Q: The target is a bacterial ACT domain-containing protein: MRTECGGLIERNDLCLVEVLAYRWQPGRSCRILGLFADAGIPLCYLTIGNGADGLRNLALCVSRQHFDATAKLLEVIRADHQPRAVDMREPVTILTLYGPHFYERIALASEVYQALCRDGIDTLSLGSSVNSISVVVAEPDAPAAKASFRKRFIWPE

The starting minibinder is: MSAQEEFKRRARAVLETGTPEAIDQVLELFVEYMRNDAPPDRIDLAYEVDDGEKSLTIKFLPAN

Predicted complex (target, then binder):
């Protein structure tokens, strides 16, 4: 039986930036994000989580039109904050399922993740909120990801 | 009142003071709300604590 939701939003033509395993320090995450703000690069998506041993992971998306400027910022991040890895992947797509019955339910996020897993699609990043669940996939995988969602979710066109 | 709902009501009262440093005081009120040039998109903010691990997600959804 498929889970009802309000709809699906697709944002294409993005870069996914990951800054992995950088040591937490007061103000550091804010300084990293400040680089994007000061360069005039709008964010489309941001998630930050604590890892083990005082390390932190950050993922964000920006439009591919900012690829060159973003690449320069990644070098500043590598130099100033010594993360274990800084990666940029493109093109990626954000797919967001939203609507009624999407209050902060871990089960729904798990359903979204497992739908993609079952169909062999890599979820590059996942971010949930009160009314929505967003996944980042490689852009070529977006049609298959939407088909995968149609197996588990139903929404009006 | 807005300034996107007073940046989501002072980032949910600094994520209900779950310190330490409530994800860097909500990334210093989300980098001065993106240094005053915030995009027109609607912000959706979520904070999760799962098995002791804390994460913050900020999403930018299209304005209707």

A: The structures and binding effects described here, however plausible, are computed predictions, not measurements.

Q: Round 1 mutates the binder: L to E at position 27, K to R at 59 and F to L at 60. L27 rests on target L33 and I48, K59 hydrogen-bonds to target G127, S132 and S134, and F60 covers target L43 and C44. Does this weaken or strengthen the association?

A: It is predicted to weaken it greatly, with no reliable bound structure, so the starting design stays. Charge against a hydrophobic patch or the loss of an aromatic ring could be responsible.

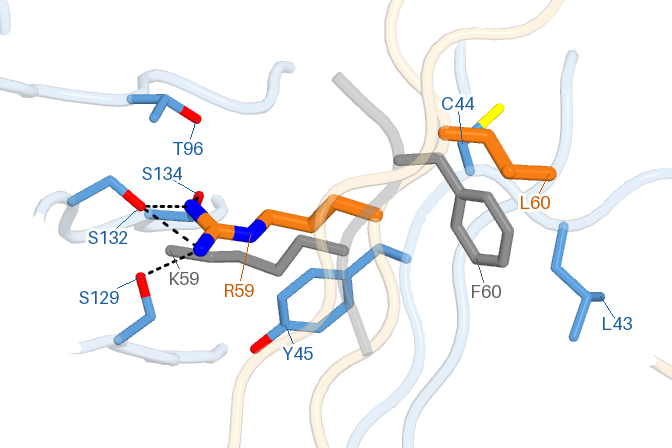
Binder mutations K to R at 59 and F to L at 60, old side chains gray and new orange, with target L43, C44, Y45 and S134 in blue. In every panel, a dashed line is a polar contact in that particular model; the text follows the consensus of the predictions, so the two can differ.

Q: Round 2 tries I to L at position 23, D to N at 41 and L to I at 56. I23 grazes target I48, D41 forms a salt bridge with target R11, and L56 pairs its backbone with target I48. Does this weaken the interaction?

A: Yes, the modelled interaction weakens, and the mutations are dropped. The binder's placement is uncertain, leaving no contacts to explain why.

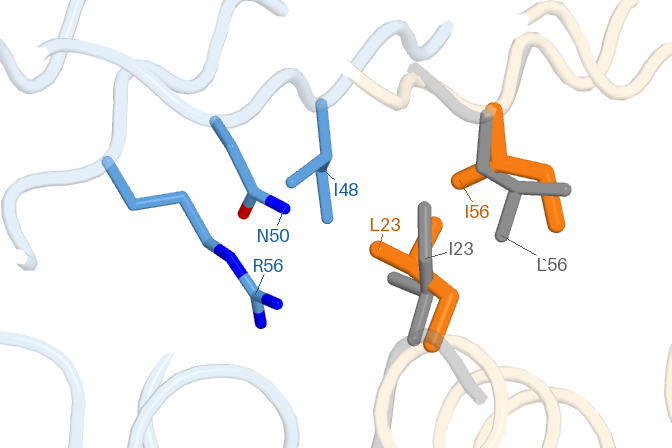
L to I at 56 and I to L at 23, near target I48, N50 and R56.

Q: Round 3 has V to I at position 31, E to I at 48 and P to R at 62. V31 touches target L33, E48 hydrogen-bonds to target S128, and P62 sits on target I9. Tell me if this compromises binding.

A: Yes, predicted binding is compromised, and no convincing complex forms. Isoleucine cannot make glutamate's side-chain hydrogen bond, which may contribute.

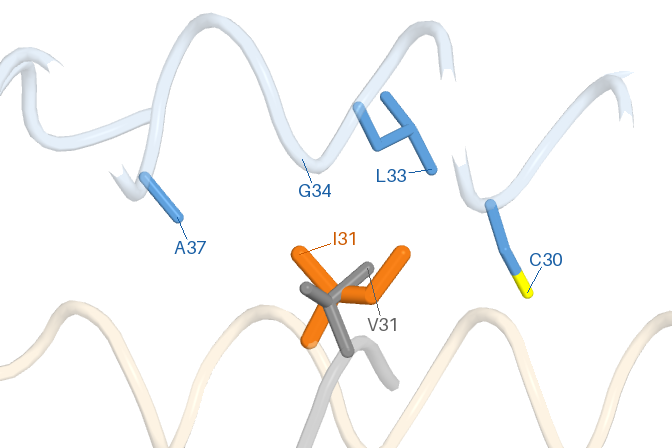
V to I at 31, beside target C30, L33, G34 and A37.

Q: Round 4 alters the binder's second strand: K to L at position 54, L to K at 56 and L to A at 61. K54 and L56 pair with the backbone of target N50 and I48, while L61 brushes target T96. Does this bring stronger binding than the starting design?

A: No, computed binding weakens sharply, with no dependable placement. Lysine at 56 may be too polar beside target I48.

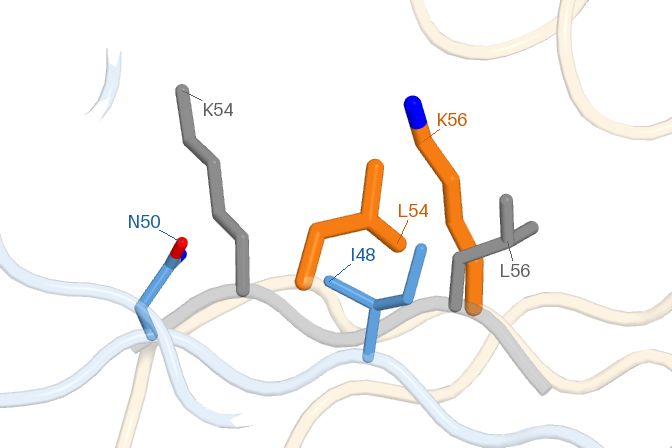
K to L at 54 and L to K at 56, with target I48 and N50.

Q: Round 5 makes R to E at position 35 and A to M at 46. R35 forms a salt bridge with target D38, and A46 lies against target S129. Does binding get worse or better?

A: Much worse, the prediction suggests, and the binding mode is unclear. Glutamate may repel target D38, and methionine may crowd target S129.

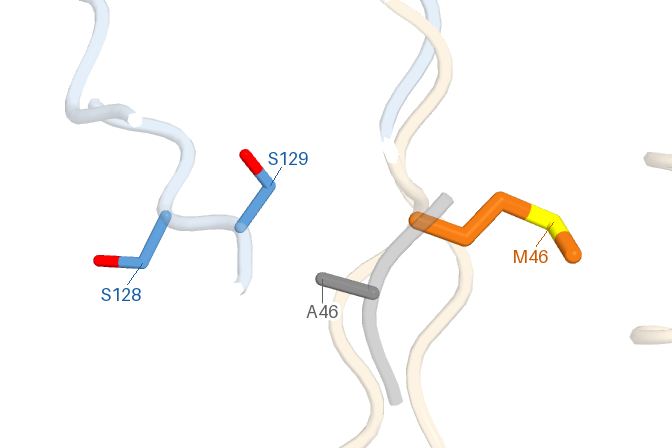
A to M at 46, near target S128 and S129.

Q: Round 6 pairs L to W at position 27 with F to V at 60. L27 contacts target L33 and I48, and F60 target L43 and C44. Does this weaken binding?

A: Yes, severely in the model, which finds no trustworthy fit. Tryptophan could be too large at 27, or valine too small at 60.

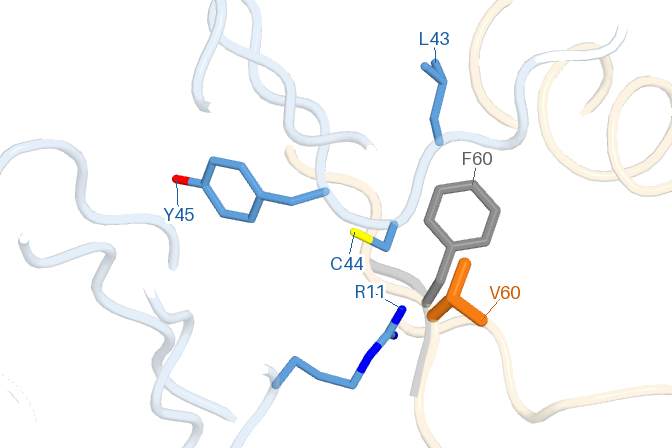
F to V at 60, with target R11, L43, C44 and Y45.

Q: Round 7 brings T to Y at position 57 and I to M at 58, midway along the second strand. T57 hydrogen-bonds to target T47, and I58 pairs with and leans on target L46. Does the association weaken or strengthen?

A: Neither, by the prediction, so the starting design remains. Y57 still rests on target T47 and G127 but loses the hydrogen bond, while M58 keeps both interactions with target L46. Preserved strand pairing probably explains the tolerance.

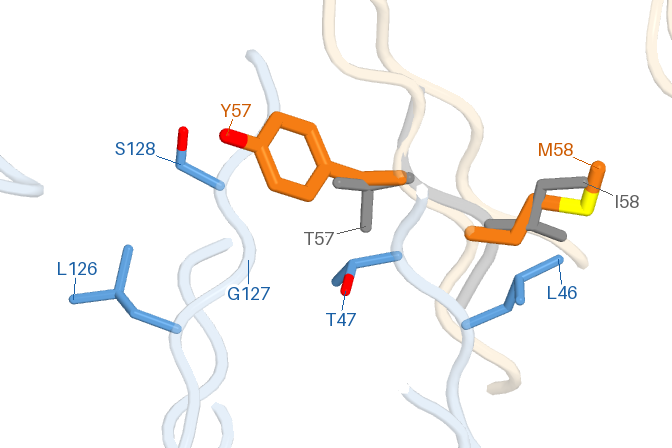
T to Y at 57 and I to M at 58, against target L46, T47 and G127.

Q: Round 8 tries V to T at position 31, R to F at 35 and I to V at 58. The old residues contact target L33, D38 and L46, respectively. Does this weaken the interaction?

A: Yes, it is predicted to weaken greatly, leaving no reliable arrangement. Phenylalanine cannot form the salt bridge, and the other mutations plausibly reduce hydrophobic contact.

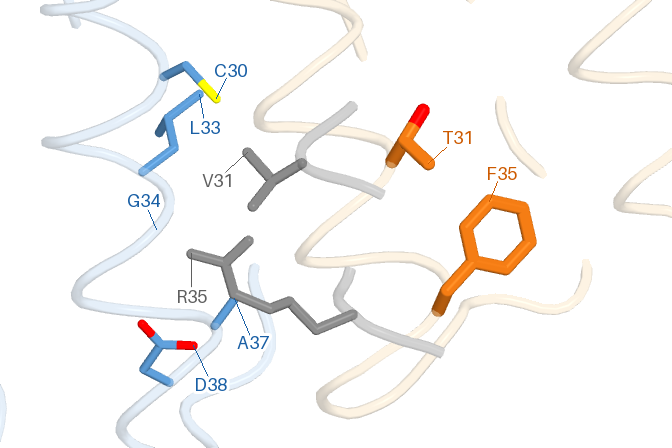
R to F at 35 and V to T at 31, overlaid on the earlier design's pose near target L33, A37 and D38.

Q: Round 9 repeats R to F at position 35, with D to E at 41 and I to Y at 58. R35 and D41 form salt bridges with target D38 and R11, and I58 meets target L46. Tell me if binding is compromised.

A: Yes, modelled binding is badly compromised, with no settled placement. The missing arginine may matter again, and tyrosine may not fit where flexible methionine does.

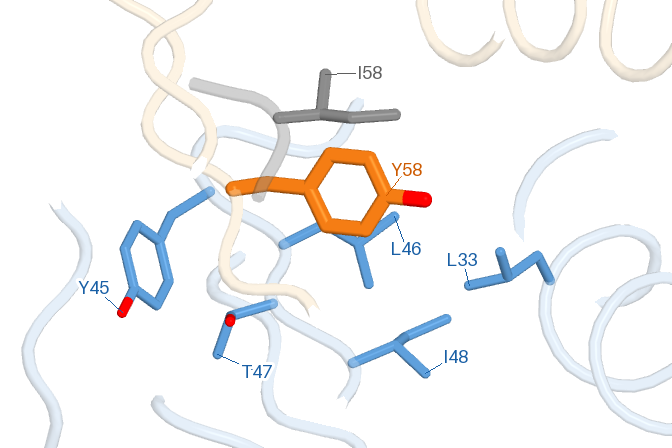
I to Y at 58, overlaid on the earlier design's pose by target L33, L46 and I48.

Q: Round 10 makes P to E at position 20, F to M at 30 and D to E at 44. P20 has no lasting target contact, F30 grazes target L43, and D44, on the first strand, hydrogen-bonds to target S129 and S132. Does this bring stronger binding than the best design so far?

A: Yes, far stronger binding is predicted, and all three mutations carry forward. M30 settles against target L46 and E44 keeps both serine bonds, although binder D41 loses its salt bridge with target R11. Flexible methionine may fit the hydrophobic surface better, and longer glutamate may reach the serines more easily, but no mutation can be credited alone.

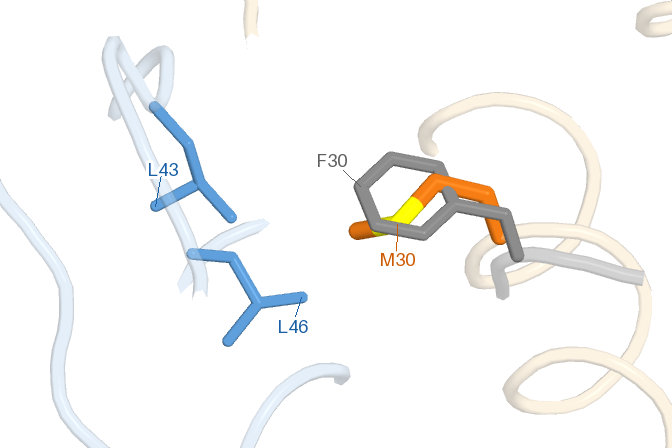
F to M at 30, with target L43 and L46.

Q: Round 11 has E to S at position 44 and L to I at 61. E44 bonds to target S129 and S132, and L61 skims target T96. Does binding get worse or better?

A: Worse, by the prediction, so neither is kept. S44 hardly reaches those serines, I61 only brushes target I9 and R11, and binder P62 loses contact with target I9. Serine is probably too short at 44.

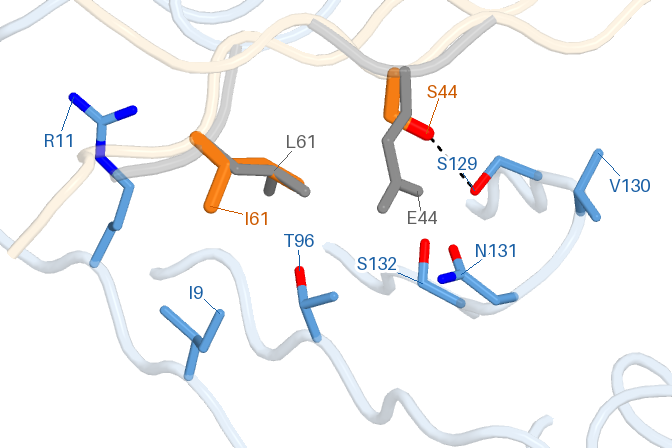
E to S at 44 and L to I at 61, with target I9, R11, S129 and S132.

Q: Round 12 tries I to Q at position 23 and D to F at 41. I23 lightly touches target I48 and R56, and D41 now just grazes target L43. Does this weaken binding?

A: Yes, computed binding falls steeply, and no credible complex emerges. Such faint original contacts do not explain the loss.

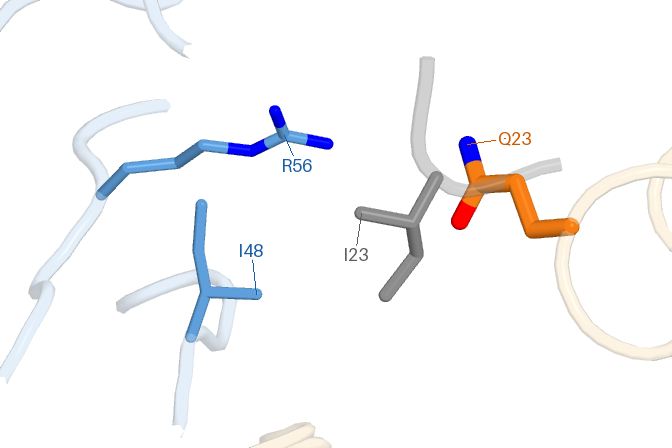
I to Q at 23, overlaid on the earlier design's pose near target I48 and R56.

Q: Round 13 makes L to Q at position 45 and E to D at 53. L45 brushes target S129 and V130, and E53 target N50. Does this weaken or strengthen the association?

A: It weakens the modelled association, so both are dropped. Neither new residue holds a target contact. Leucine may help position the binder's first strand, though the contacts leave the cause open.

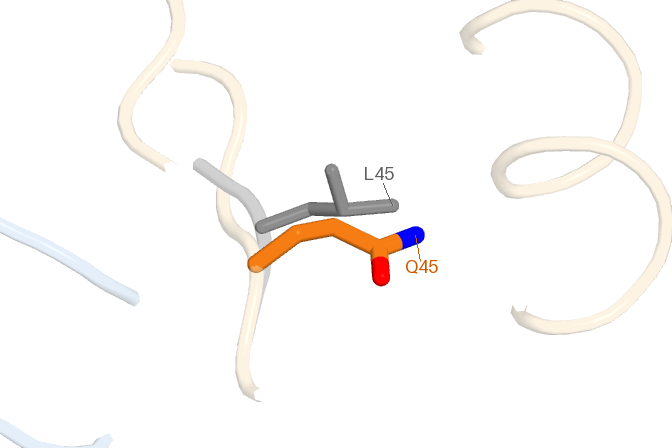
L to Q at 45, with no target residue close enough to draw.

Q: Round 14 combines L to A at position 27, S to K at 55 and F to W at 60. L27 rests on target L33, S55 skims target I48 and G49, and F60 covers target L43 and C44. Does this weaken the interaction?

A: No, the predicted interaction tightens, making this the best design so far. W60 spans target L43, C44, Y45 and L46, keeping its backbone pairing. K55 lies along target T47 and hydrogen-bonds to the backbone of target L126. A27 makes little contact, but binder I23 and V31 gain contacts with target I48 and C30, while binder M30 leaves target L46. The broader ring and longer lysine plausibly add grip, and alanine may let its neighbours approach.

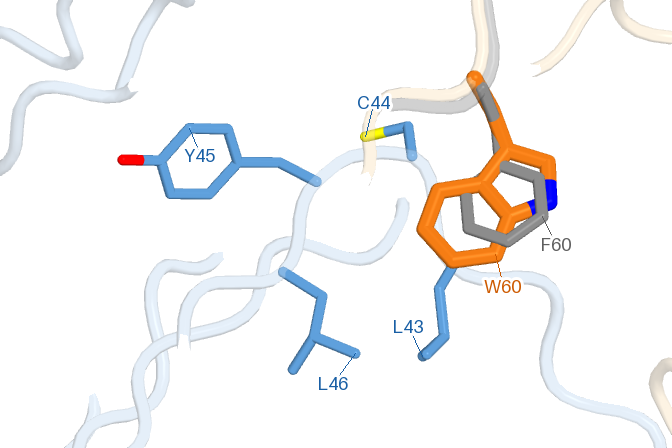
F to W at 60, beside target L43, C44, Y45 and L46.

Q: Round 15 has E to R at position 44, E to D at 53 and I to K at 58. E44 bonds to target S129 and S132, E53 grazes target N50, and I58 sits against target L46. Tell me if this compromises binding.

A: Yes, heavily in the prediction, with no dependable bound structure. Lysine would put charge against hydrophobic target L46, and arginine may suit the serines less than an acid does.

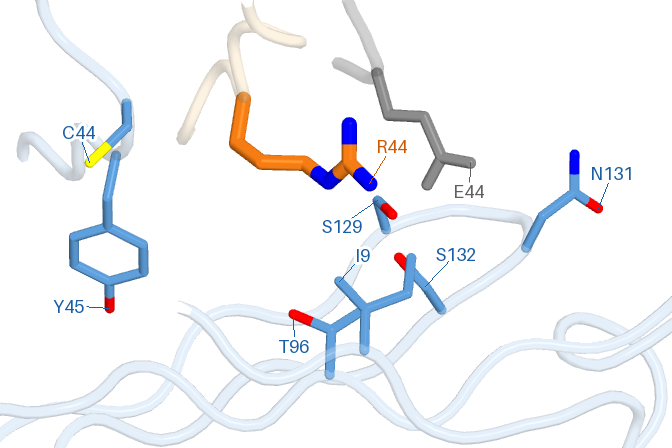
E to R at 44, overlaid on the earlier design's pose by target S129, N131 and S132.

Q: Round 16 pairs D to P at position 24 with E to D at 53. D24 hydrogen-bonds to the backbone of target S29, and E53 brushes target N50. Does this bring stronger binding than the best design so far?

A: No, expected binding is far weaker and the placement uncertain, so nothing is kept. Proline cannot reproduce aspartate's bond at the start of the target helix, a plausible cause, though D53 appears only in weaker predicted binders and may contribute.

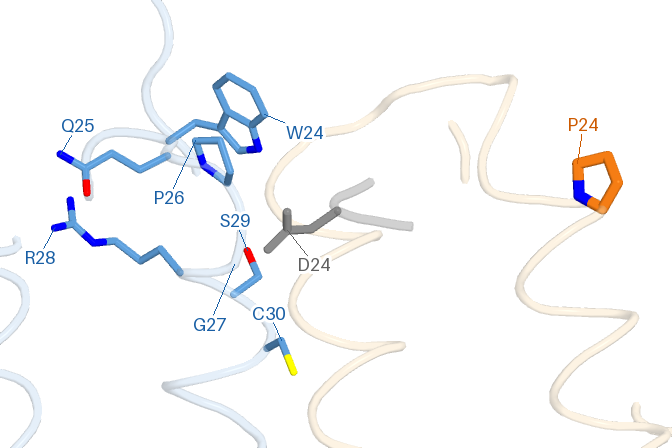
D to P at 24, overlaid on the earlier design's pose near target W24, S29 and C30.

Q: Round 17 makes A to G at position 46 and K to Y at 54. A46 touches target S129, while K54 rests on target N50 and pairs with its backbone. Does binding get worse or better?

A: Better, the prediction suggests, and both are kept. Y54 retains those contacts and adds a hydrogen bond from its backbone to target N50. G46 only skims the target, but binder E44 now presses against target S129 and V130, and binder E20 forms a salt bridge with target R56. Removing a methyl group may let the first strand sit closer, though the two mutations' effects cannot be separated.

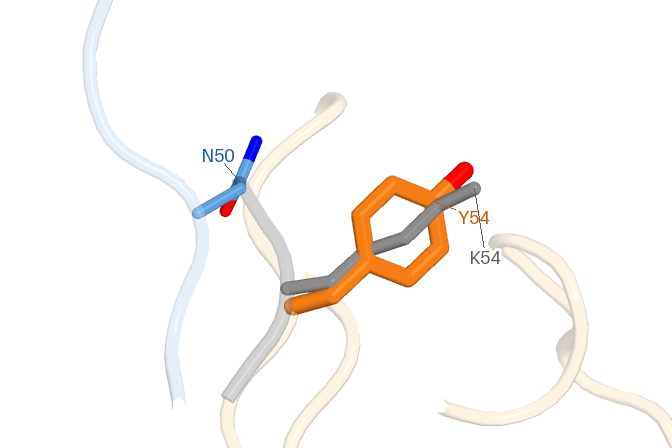
K to Y at 54, next to target N50.

Q: Which design is best overall?

A: The one combining the mutations of rounds 10, 14 and 17, predicted to bind far better than the start: MSAQEEFKRRARAVLETGTEEAIDQVAELMVEYMRNDAPPDRIELGYEVDDGEYKLTIKWLPAN

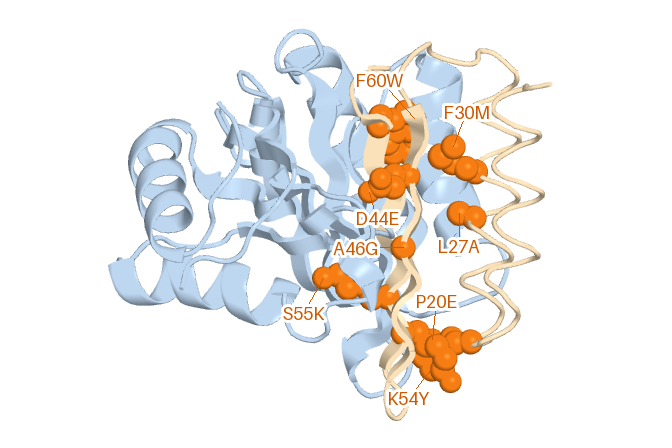
The whole final complex, target pale blue and binder pale orange, with side chains that differ from the start as orange spheres.

Q: What does this target want from a binder?

A: The predictions favor a binder strand whose positions 54, 56, 58 and 60 pair with the backbone of target N50, I48, L46 and C44. Along it, they favor tyrosine at 54, leucine at 56, isoleucine or methionine at 58 and a large aromatic at 60, with lysines at 55 and 59 hydrogen-bonding to the target between L126 and S134.

Elsewhere they favor an acid at 44 for target S129 and S132, aspartate at 24 for target W24, S29 and R56, and arginine at 35 for target D38. Hydrophobic residues suit binder positions 23, 31 and 34, and small ones 27 and 46.

They disfavor charge at binder positions 27, 56 or 58, a big ring at 27 or 58, bulk at 46, a smaller residue at 60, proline at 24, and losing the acid at 44 or arginine at 35. Every mutation comes with others, so each preference remains an inference.